Target, a DUF4864 domain-containing protein from Alphaproteobacteria: MQKINSFLKYSLIILFLSFKVEASVLSDKDEGDIINVVKLQLEAFQQDDFETAYSFASPIIKQIFKNADEFKRMVKSGYQAVYRPKSVNFGPVELIDGVPVLIVYLVDPDGIFVTATYTMQKQDNGEWLINGCILNKAVSDEI

Starting design, a 73-residue minibinder: DDDDDDELANELAWRFFSFFARVLSNPDPTKEELKEALEKMKELEKHADPPFAGPFERAIDILEEYIKKLEKQ

Here is the predicted structure of the unmutated complex.
């Protein structure tokens, strides 16, 4: 049991790192589906529905955060701009080095502009999941 | 004082998962890039408070195993 679970975890990492061909050309449907997944996760955070929010995370993110409670704690502690944004504006869906990326322009609870870069991953069943989120604050020099 | 600690913890989490997300988004990372990310993640882990300690450890373990697989190639 333990050996099988460990093997599947590493197999998923390898699988994700080699996924690329269909991502080199994104359709209008792909763009819409990507935006919708992120929109639904942001809405789930607004409702404190962390089971639904967690369901949009990719398998590798679920290996890191064992359950929705762990995911919740990280989001509330480290990702306030996506947990309780004052403003959300969806930007472009782009391919960056063959990886589908959605840019979202946010204002965090303190009024700071934040750009969220979501890395997206298409599953074998055609479903899009969130494979990562990098937050970049518009930094006033806070030395 | 607790507010200052919360801001630091948020920044550490952001830095940690930013490095990891870059690894996940790179289809052909160099071994040097992965080792650099790993070292930065381990440095951030030294300052980890709950709730981040478990997730940081698991992310680091995943990256270490990936680097080991690349070294065998």
């Amino acid at each position: 049991m333990q050996k099988i679970n460990s093997f599947l975890k590493y197999s998923l990492i390898i699988l994700f790192l080699s996924f690329k061909v269909e991502a080199s050309v994104l359709s209008d449907k792909d763009e819409g589906d990507i935006i919708n997944v992120v929109k639904l996760q942001l809405e789930a955070f607004q409702q404190d529905d962390f089971e639904t929010a967690y369901s949009f995370a990719s398998p590798i993110i679920k290996q890191i955060f064992k359950n929705a409670d762990e995911f919740k704690r990280m989001v509330k502690s480290g990702y306030q701009a996506v947990y309780r944004p004052k403003s959300v504006n969806f930007g472009p869906v782009e391919l960056i080095d063959g990886v589908p990326v959605l840019i979202v322009y946010l204002v965090d609870p303190d009024g700071i502009f934040v750009t969220a870069t979501y890395t997206m991953q298409k599953q074998d069943n055609g479903e899009w999941l969130i494979n990562g989120c990098i937050l970049n604050k518009a930094v006033s020099d806070e030395i | 004082d607790d507010d200052d600690d919360d801001e630091l913890a948020n920044e550490l989490a952001w830095r940690f998962f930013s490095f990891f997300a870059r690894v996940l988004s790179n289809p052909d990372p160099t071994k040097e890039e992965l080792k650099e990310a790993l070292e930065k993640m381990k440095e951030l882990e030294k300052h980890a408070d709950p709730p981040f300690a478990g997730p940081f450890e698991r992310a680091i373990d995943i990256l270490e195993e990936y680097i080991k697989k690349l070294e065998k190639q």

The site on the target combines a helical face (I60, I61, Q63, I64, E70, R73, M74, S77, G78), loop residues F65, K66 and Y79, and a strand running from N131 to K137. The binder meets it with helices 1 and 3. All structures here are models, and every stated effect on binding comes from computation rather than experiment. Each variant is compared with the parent sequence, the best design up to that point.

The first variant combines N26→V and F52→A. Binder N26, in a loop, grazes target L17, while F52 on helix 3 rests on target M74. Computed binding is about unchanged, and neither change is kept. A52 still meets M74, and in a shifted pose binder W14 gains target F65, F71 and M74, which may offset the lost ring.

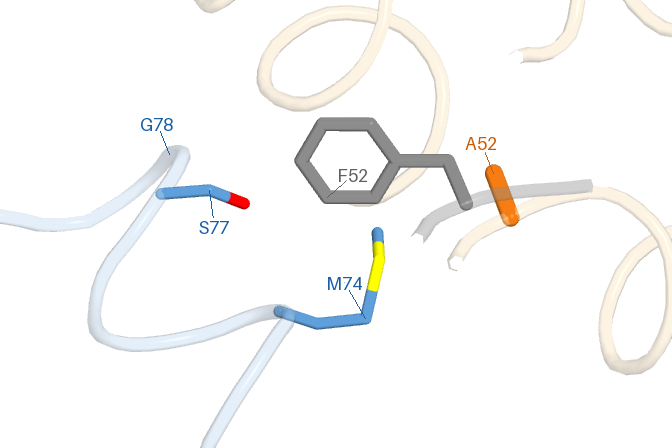
F52→A near target M74, S77 and G78, with the old side chain gray, the new one orange and target residues blue. In every panel, a dashed line is a polar contact in that particular model; the description keeps to bonds found in a majority of the models.

N10→A and W14→Q both alter helix 1. N10 hydrogen-bonds to the backbone of target S77 and touches G78, and W14 lies on target L135. The pair is predicted to bind more tightly and becomes the parent sequence. The pose moves, bringing Q14 against G78 and leaving A10 with only glancing contact. Smaller side chains may let the helix settle here, though neither change is tested alone.

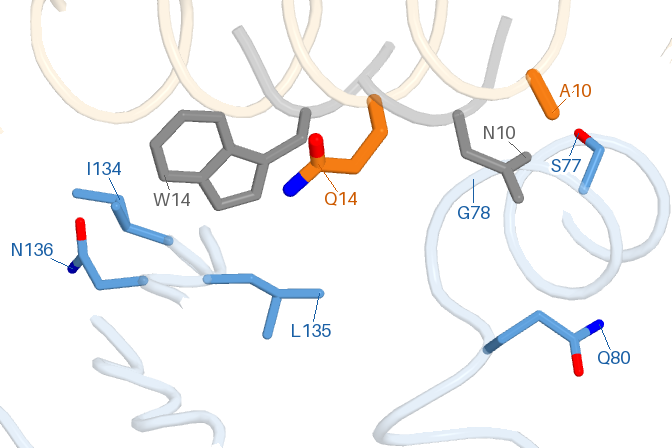
W14→Q and N10→A beside target S77, G78 and L135.

Next come Q14→R and R58→K. Q14 touches target G78. R58, on helix 3, hydrogen-bonds to the backbone of target Q63 and I64 and forms a salt bridge with E70. Computed binding goes down, so both are dropped. K58 still touches Q63 and I64 but makes none of those bonds, and R14 bonds to the G78 backbone while approaching the like charge of target K137. Either change could be responsible.

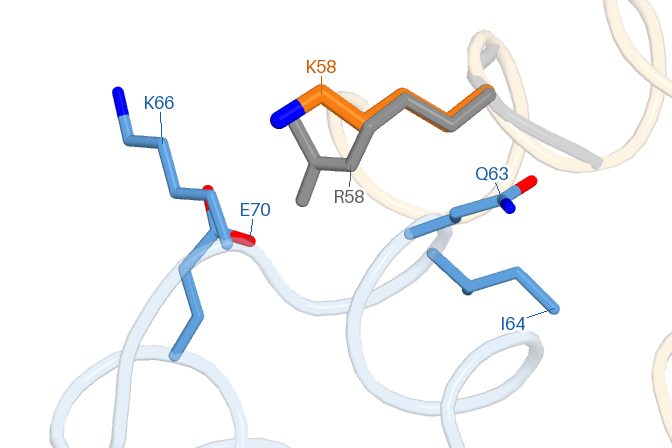
R58→K with target Q63, I64, K66 and E70, the old binder laid onto the new pose.

I62→N replaces a helix 3 residue that sits against target I60 and I64. The variant is predicted to bind more weakly and is set aside. No reliable binding pose emerges, so its contacts are unknown. A short polar side chain may cover this hydrophobic edge poorly.

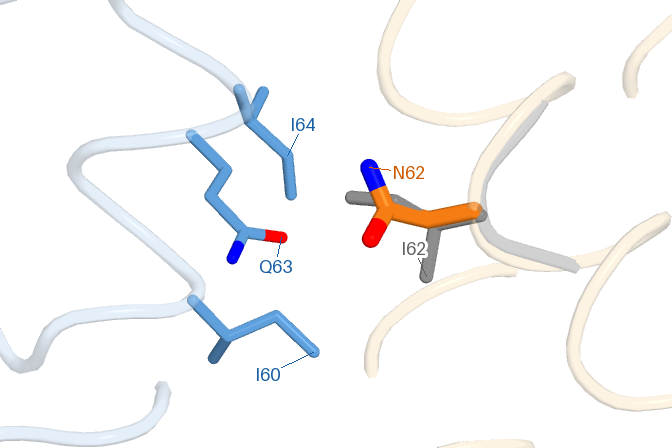
I62→N near target I60, Q63 and I64, the variant laid onto the earlier design's pose.

P27→Y is paired with F52→A. Binder P27, in a loop, touches target D97, and F52 covers target M74 and S77. The predicted effect is negative, and the parent sequence stays. Y27 remains on D97, but A52 has no stable contact. The missing ring is a plausible cause, though uncertain, since the earlier variant carrying A52 held level.

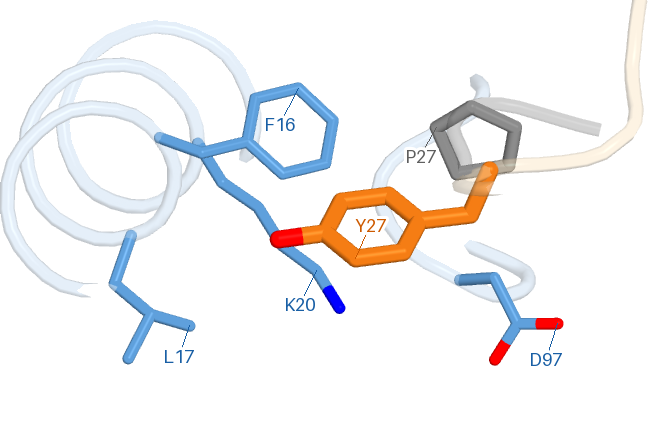
P27→Y near target D97, the old binder laid onto the new pose.

F16→A trims a helix 1 residue with no consistent target contact. Computed binding goes up, and A16 is carried forward. It makes no contact either, but the pose shifts: binder E7 forms a salt bridge with target K137, and Q14 reaches target Y79 and bonds to the L135 backbone. Binder F17 loses target M74, and A59 loses I64. The benefit appears indirect, perhaps through how the helices sit together.

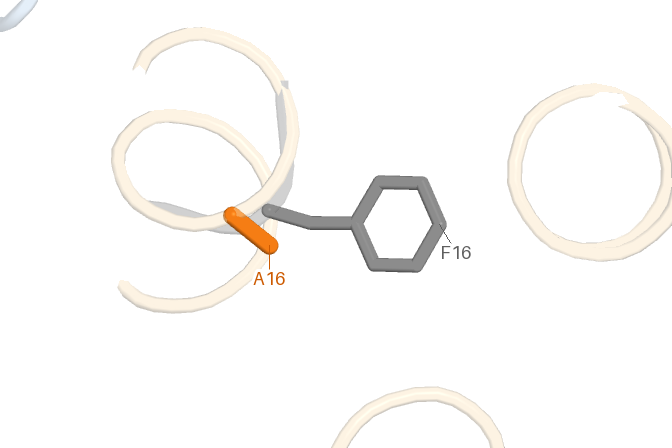
F16→A, the old binder laid onto the new pose, with no target residue close enough to draw.

A13→I enlarges another helix 1 residue that lies clear of the target. This is predicted to be harmful and is not kept. I13 also stays clear, but as the pose moves, binder R15 leaves target I134 and binder S25 loses its hydrogen bond to target Q121. Those losses may outweigh a new contact between binder F52 and target R73.

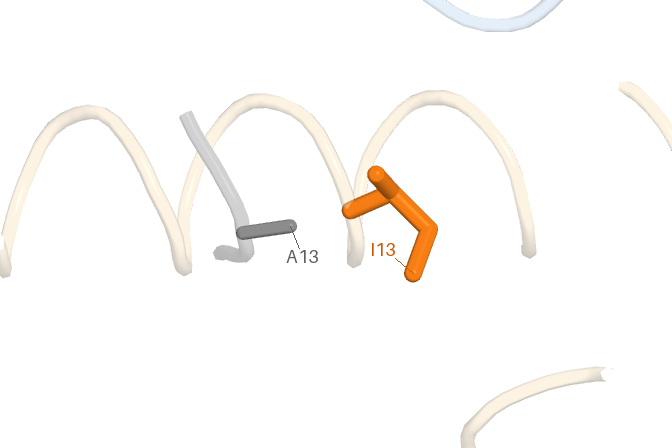
A13→I, with no target residue close enough to draw.

A21→M, R22→K and I62→A arrive together. A21 nestles against target I61 and N131, R22 grazes N131, and I62 touches target Q63. The variant is predicted to bind far worse and is discarded. M21 extends to target G132, while K22 and A62 make only slight contact. The binder shifts, losing the E7 salt bridge and the Q14 hydrogen bonds. Methionine may pry helix 1 out of place, but the shortened residue 62 could also contribute.

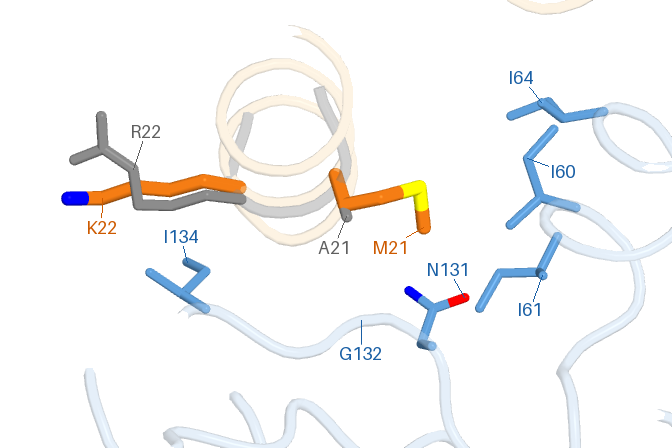
A21→M and R22→K near target I61, N131, G132 and I134, the old binder laid onto the new pose.

Q14→R is now made alone. Q14 hydrogen-bonds to the backbones of target G78 and L135 and lies against Y79. Computed binding falls, so glutamine stays. R14 keeps the G78 bond but only touches L135, and binder E7 and R15 lose their links to target K137, I134 and N136. An amide, which can both donate and accept hydrogen bonds, seems better suited to bridging these backbones than arginine, which only donates.

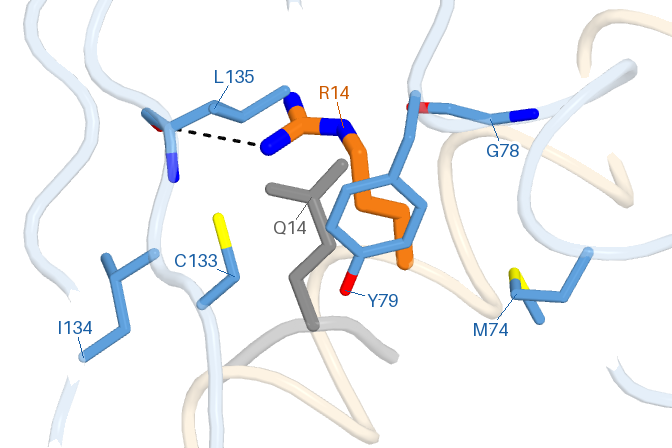
Q14→R among target G78, Y79 and L135.

E7→Q and L24→F lie toward opposite ends of helix 1, where E7 pairs with target K137 and L24 rests on target I60. The predicted effect is negative, and neither is retained. Neutral Q7 only brushes K137, while F24 stays on I60. In the shifted pose, binder Q14 and S25 lose hydrogen bonds to target G78 and Q121. The lost charge pair, the added bulk, or both may be to blame.

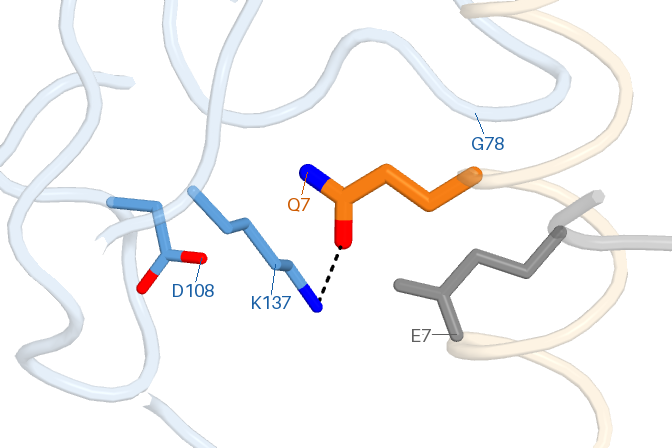
E7→Q near target G78 and K137.

Another variant carries Q14→D, S18→N and R58→K. Q14 bridges target G78 and L135, S18 bonds to the backbone of target C133 and touches I134, and R58 engages target I64 and E70. It is predicted to bind much more weakly and is dropped. The model finds no dependable pose. Altering polar anchors on both helices at once probably leaves too little to orient the binder.

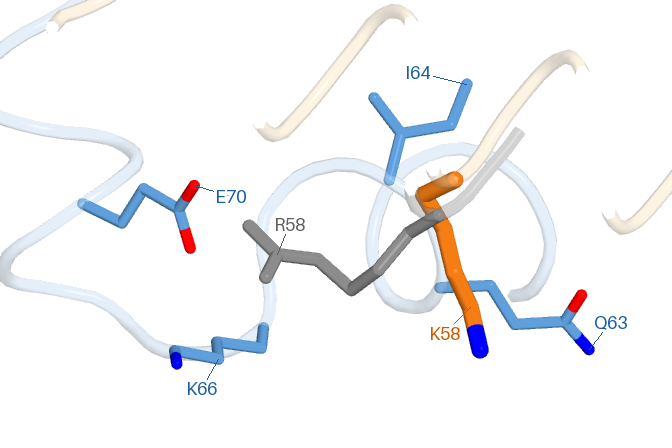
R58→K near target Q63, I64, K66 and E70.

D1→S alters the binder's N-terminus, which has no stable target contact, and F20→I alters a helix 1 residue lying on target I60 and I64. The pair is predicted to bind better and becomes the parent sequence. S1 remains free, I20 only skims I64, and binder A59 regains I64. Removing the ring may let helix 3 approach, although a contribution from S1 cannot be excluded.

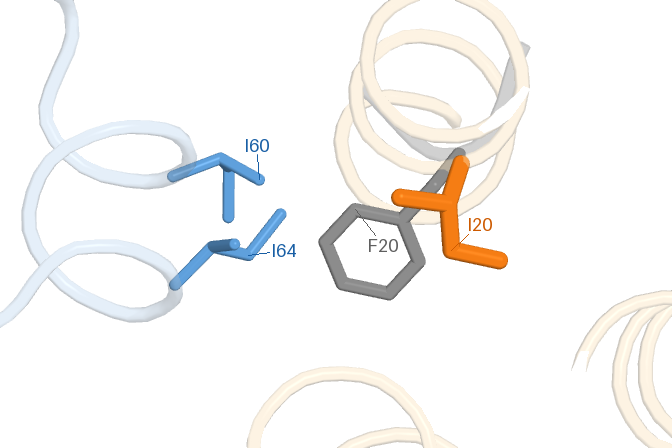
F20→I beside target I60 and I64.

I20→T, P51→E and I62→K follow. I20 skims target I64, P51 on helix 3 has no lasting contact, and I62 touches target Q63. Computed binding rises, and all three are carried forward. T20 still skims I64, E51 and binder F52 now meet target R73, and K62 adds a hydrogen bond to Q63. Glutamate plausibly suits the positive R73, though no salt bridge appears. Unlike asparagine, lysine offers a long aliphatic stem as well as a polar tip. The credit cannot be divided.

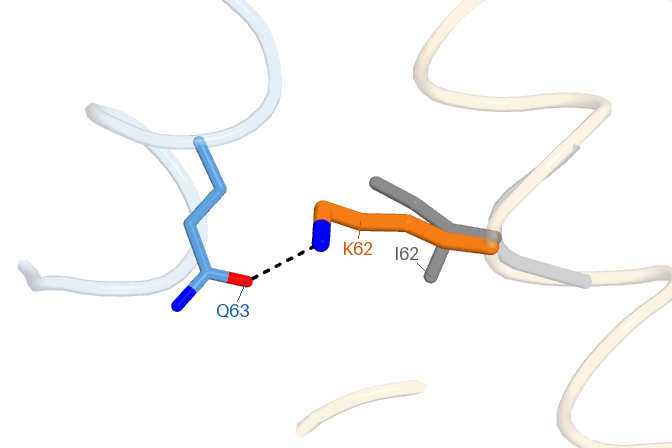
I62→K beside target Q63, the old binder laid onto the new pose.

A13→I, T20→I and A21→S all fall on helix 1. A13 and T20 lightly touch target M74 and I64, respectively, and A21 sits against target I61 and N131. The combination is predicted to be harmful and is not adopted. I13 meets target G78, I20 loses contact, and S21 bonds to the target C133 backbone. Binder Q14 and R15 both lose their bonds to target L135, suggesting a poorer fit along the strand.

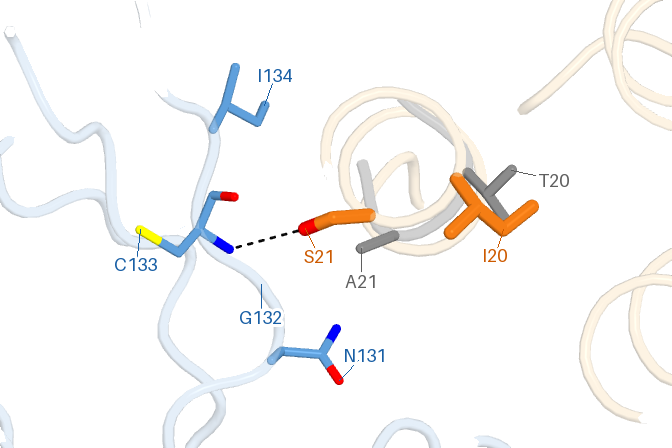
A21→S and T20→I near target N131, G132, C133 and I134.

A13→I and A21→S are then tried with T20 left in place, again altering the contacts with target M74, I61 and N131. Computed binding holds about level, and the parent sequence stays. I13 just reaches M74, and S21 hydrogen-bonds to N131. The contrast with the preceding variant points to I20 as the liability there.

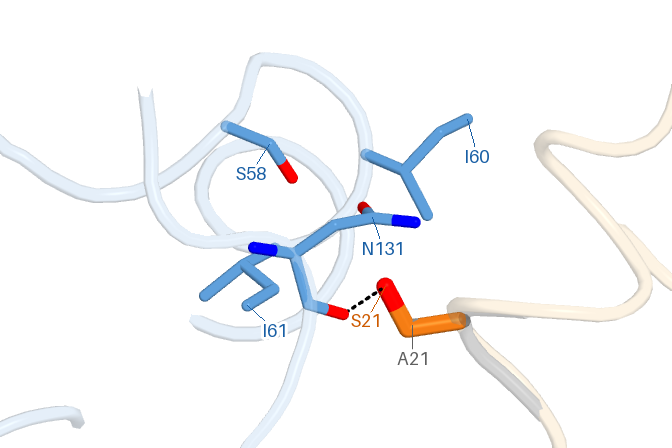
A21→S near target I60, I61 and N131.

Q14→S, F17→A and F52→Y act on the center of the interface. Q14 bridges target G78 and L135, F17 covers target I64, F65 and M74, and F52 lies across target R73, M74 and S77. Computed binding drops sharply, and the variant is discarded. S14 makes neither backbone bond, A17 keeps only I64, and Y52 leaves M74. The pose shifts, and binder E7 and R15 lose strand contacts. Lost hydrophobic burial and lost hydrogen bonds probably compound each other.

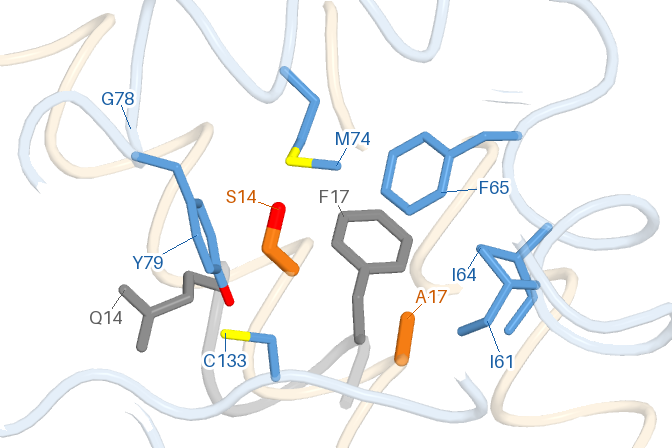
Q14→S and F17→A near target I64, F65, M74, G78 and Y79.

A21→S alone replaces the methyl group facing target I61 and N131. It is predicted to be harmless but brings no gain, so A21 stays. S21 hydrogen-bonds to N131 and gives up I61, apparently an even trade.

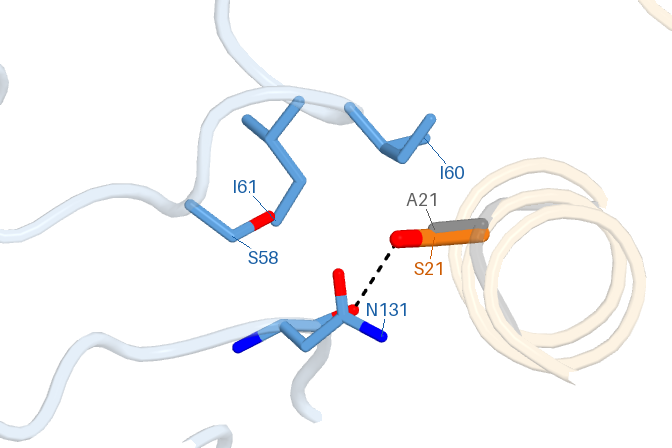
A21→S on its own, near target I61 and N131.

T20→I and A21→S together alter the residues facing target I64, I61 and N131. This variant is predicted to bind worse and is dropped. S21 again bonds to N131 and I20 skims I64, but binder E7 loses its salt bridge to target K137. Because S21 alone is neutral, I20 is the likely cause, though its local contacts do not show why.

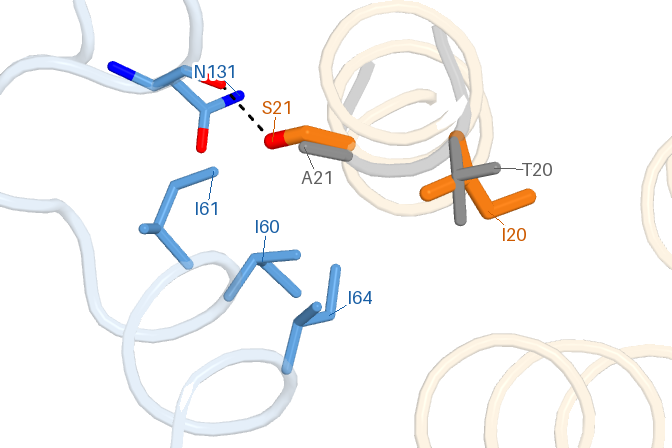
T20→I and A21→S near target I60, I61, I64 and N131.

A13→I alone enlarges the residue grazing target M74. Computed binding hardly moves, and the parent sequence is retained. I13 rests more fully on M74 without evident benefit. Its earlier predicted penalty thus seems to depend on the surrounding sequence.

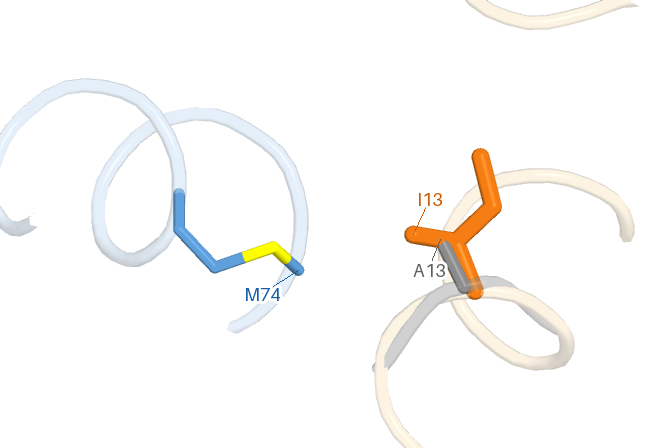
A13→I beside target M74.

The best design carries D1→S, N10→A, W14→Q, F16→A, F20→T, P51→E and I62→K. It has a confidently modelled interface and is predicted to bind far more tightly than the starting design.

Its sequence is: SDDDDDELAAELAQRAFSFTARVLSNPDPTKEELKEALEKMKELEKHADPEFAGPFERAIDKLEEYIKKLEKQ

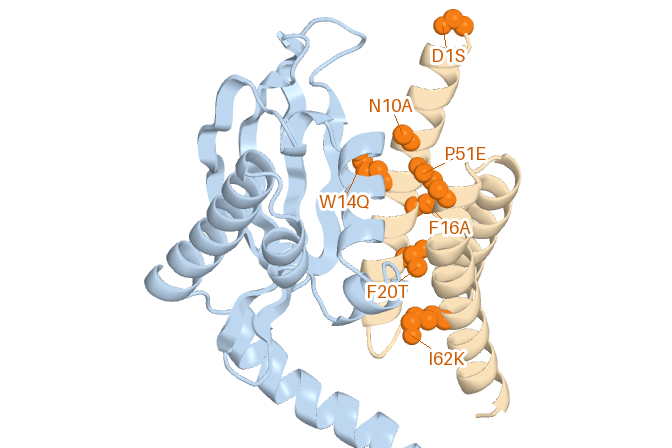
The final complex, with the target pale blue, the binder pale orange and side chains that differ from the start as orange spheres.

For this target, the predictions favor a hydrophobic center with well-placed polar groups around it. Binder F17 and F52 cover the target patch of I64, F65 and M74, supported by A21, L24, P55 and A59. Along the target strand, the favored arrangement has glutamine at binder position 14 bridging the G78 and L135 backbones, with R15, S18 and S25 supplying further hydrogen bonds and acidic E7 facing target K137. On helix 3, it has arginine at 58 for target E70 and the I64 backbone, glutamate at 51 near target R73, and a long side chain such as lysine at 62 for target Q63.

Small residues are favored at binder positions 16, 20 and 21, with threonine preferred at 20 and either alanine or serine at 21. The predictions argue against arginine at 14, asparagine at 62 and a return to isoleucine at 20. Less certainly, because these changes came only in combinations, they also disfavor lysine at 58, methionine at 21, shortening Q14 or F17, and removing the charge at 7.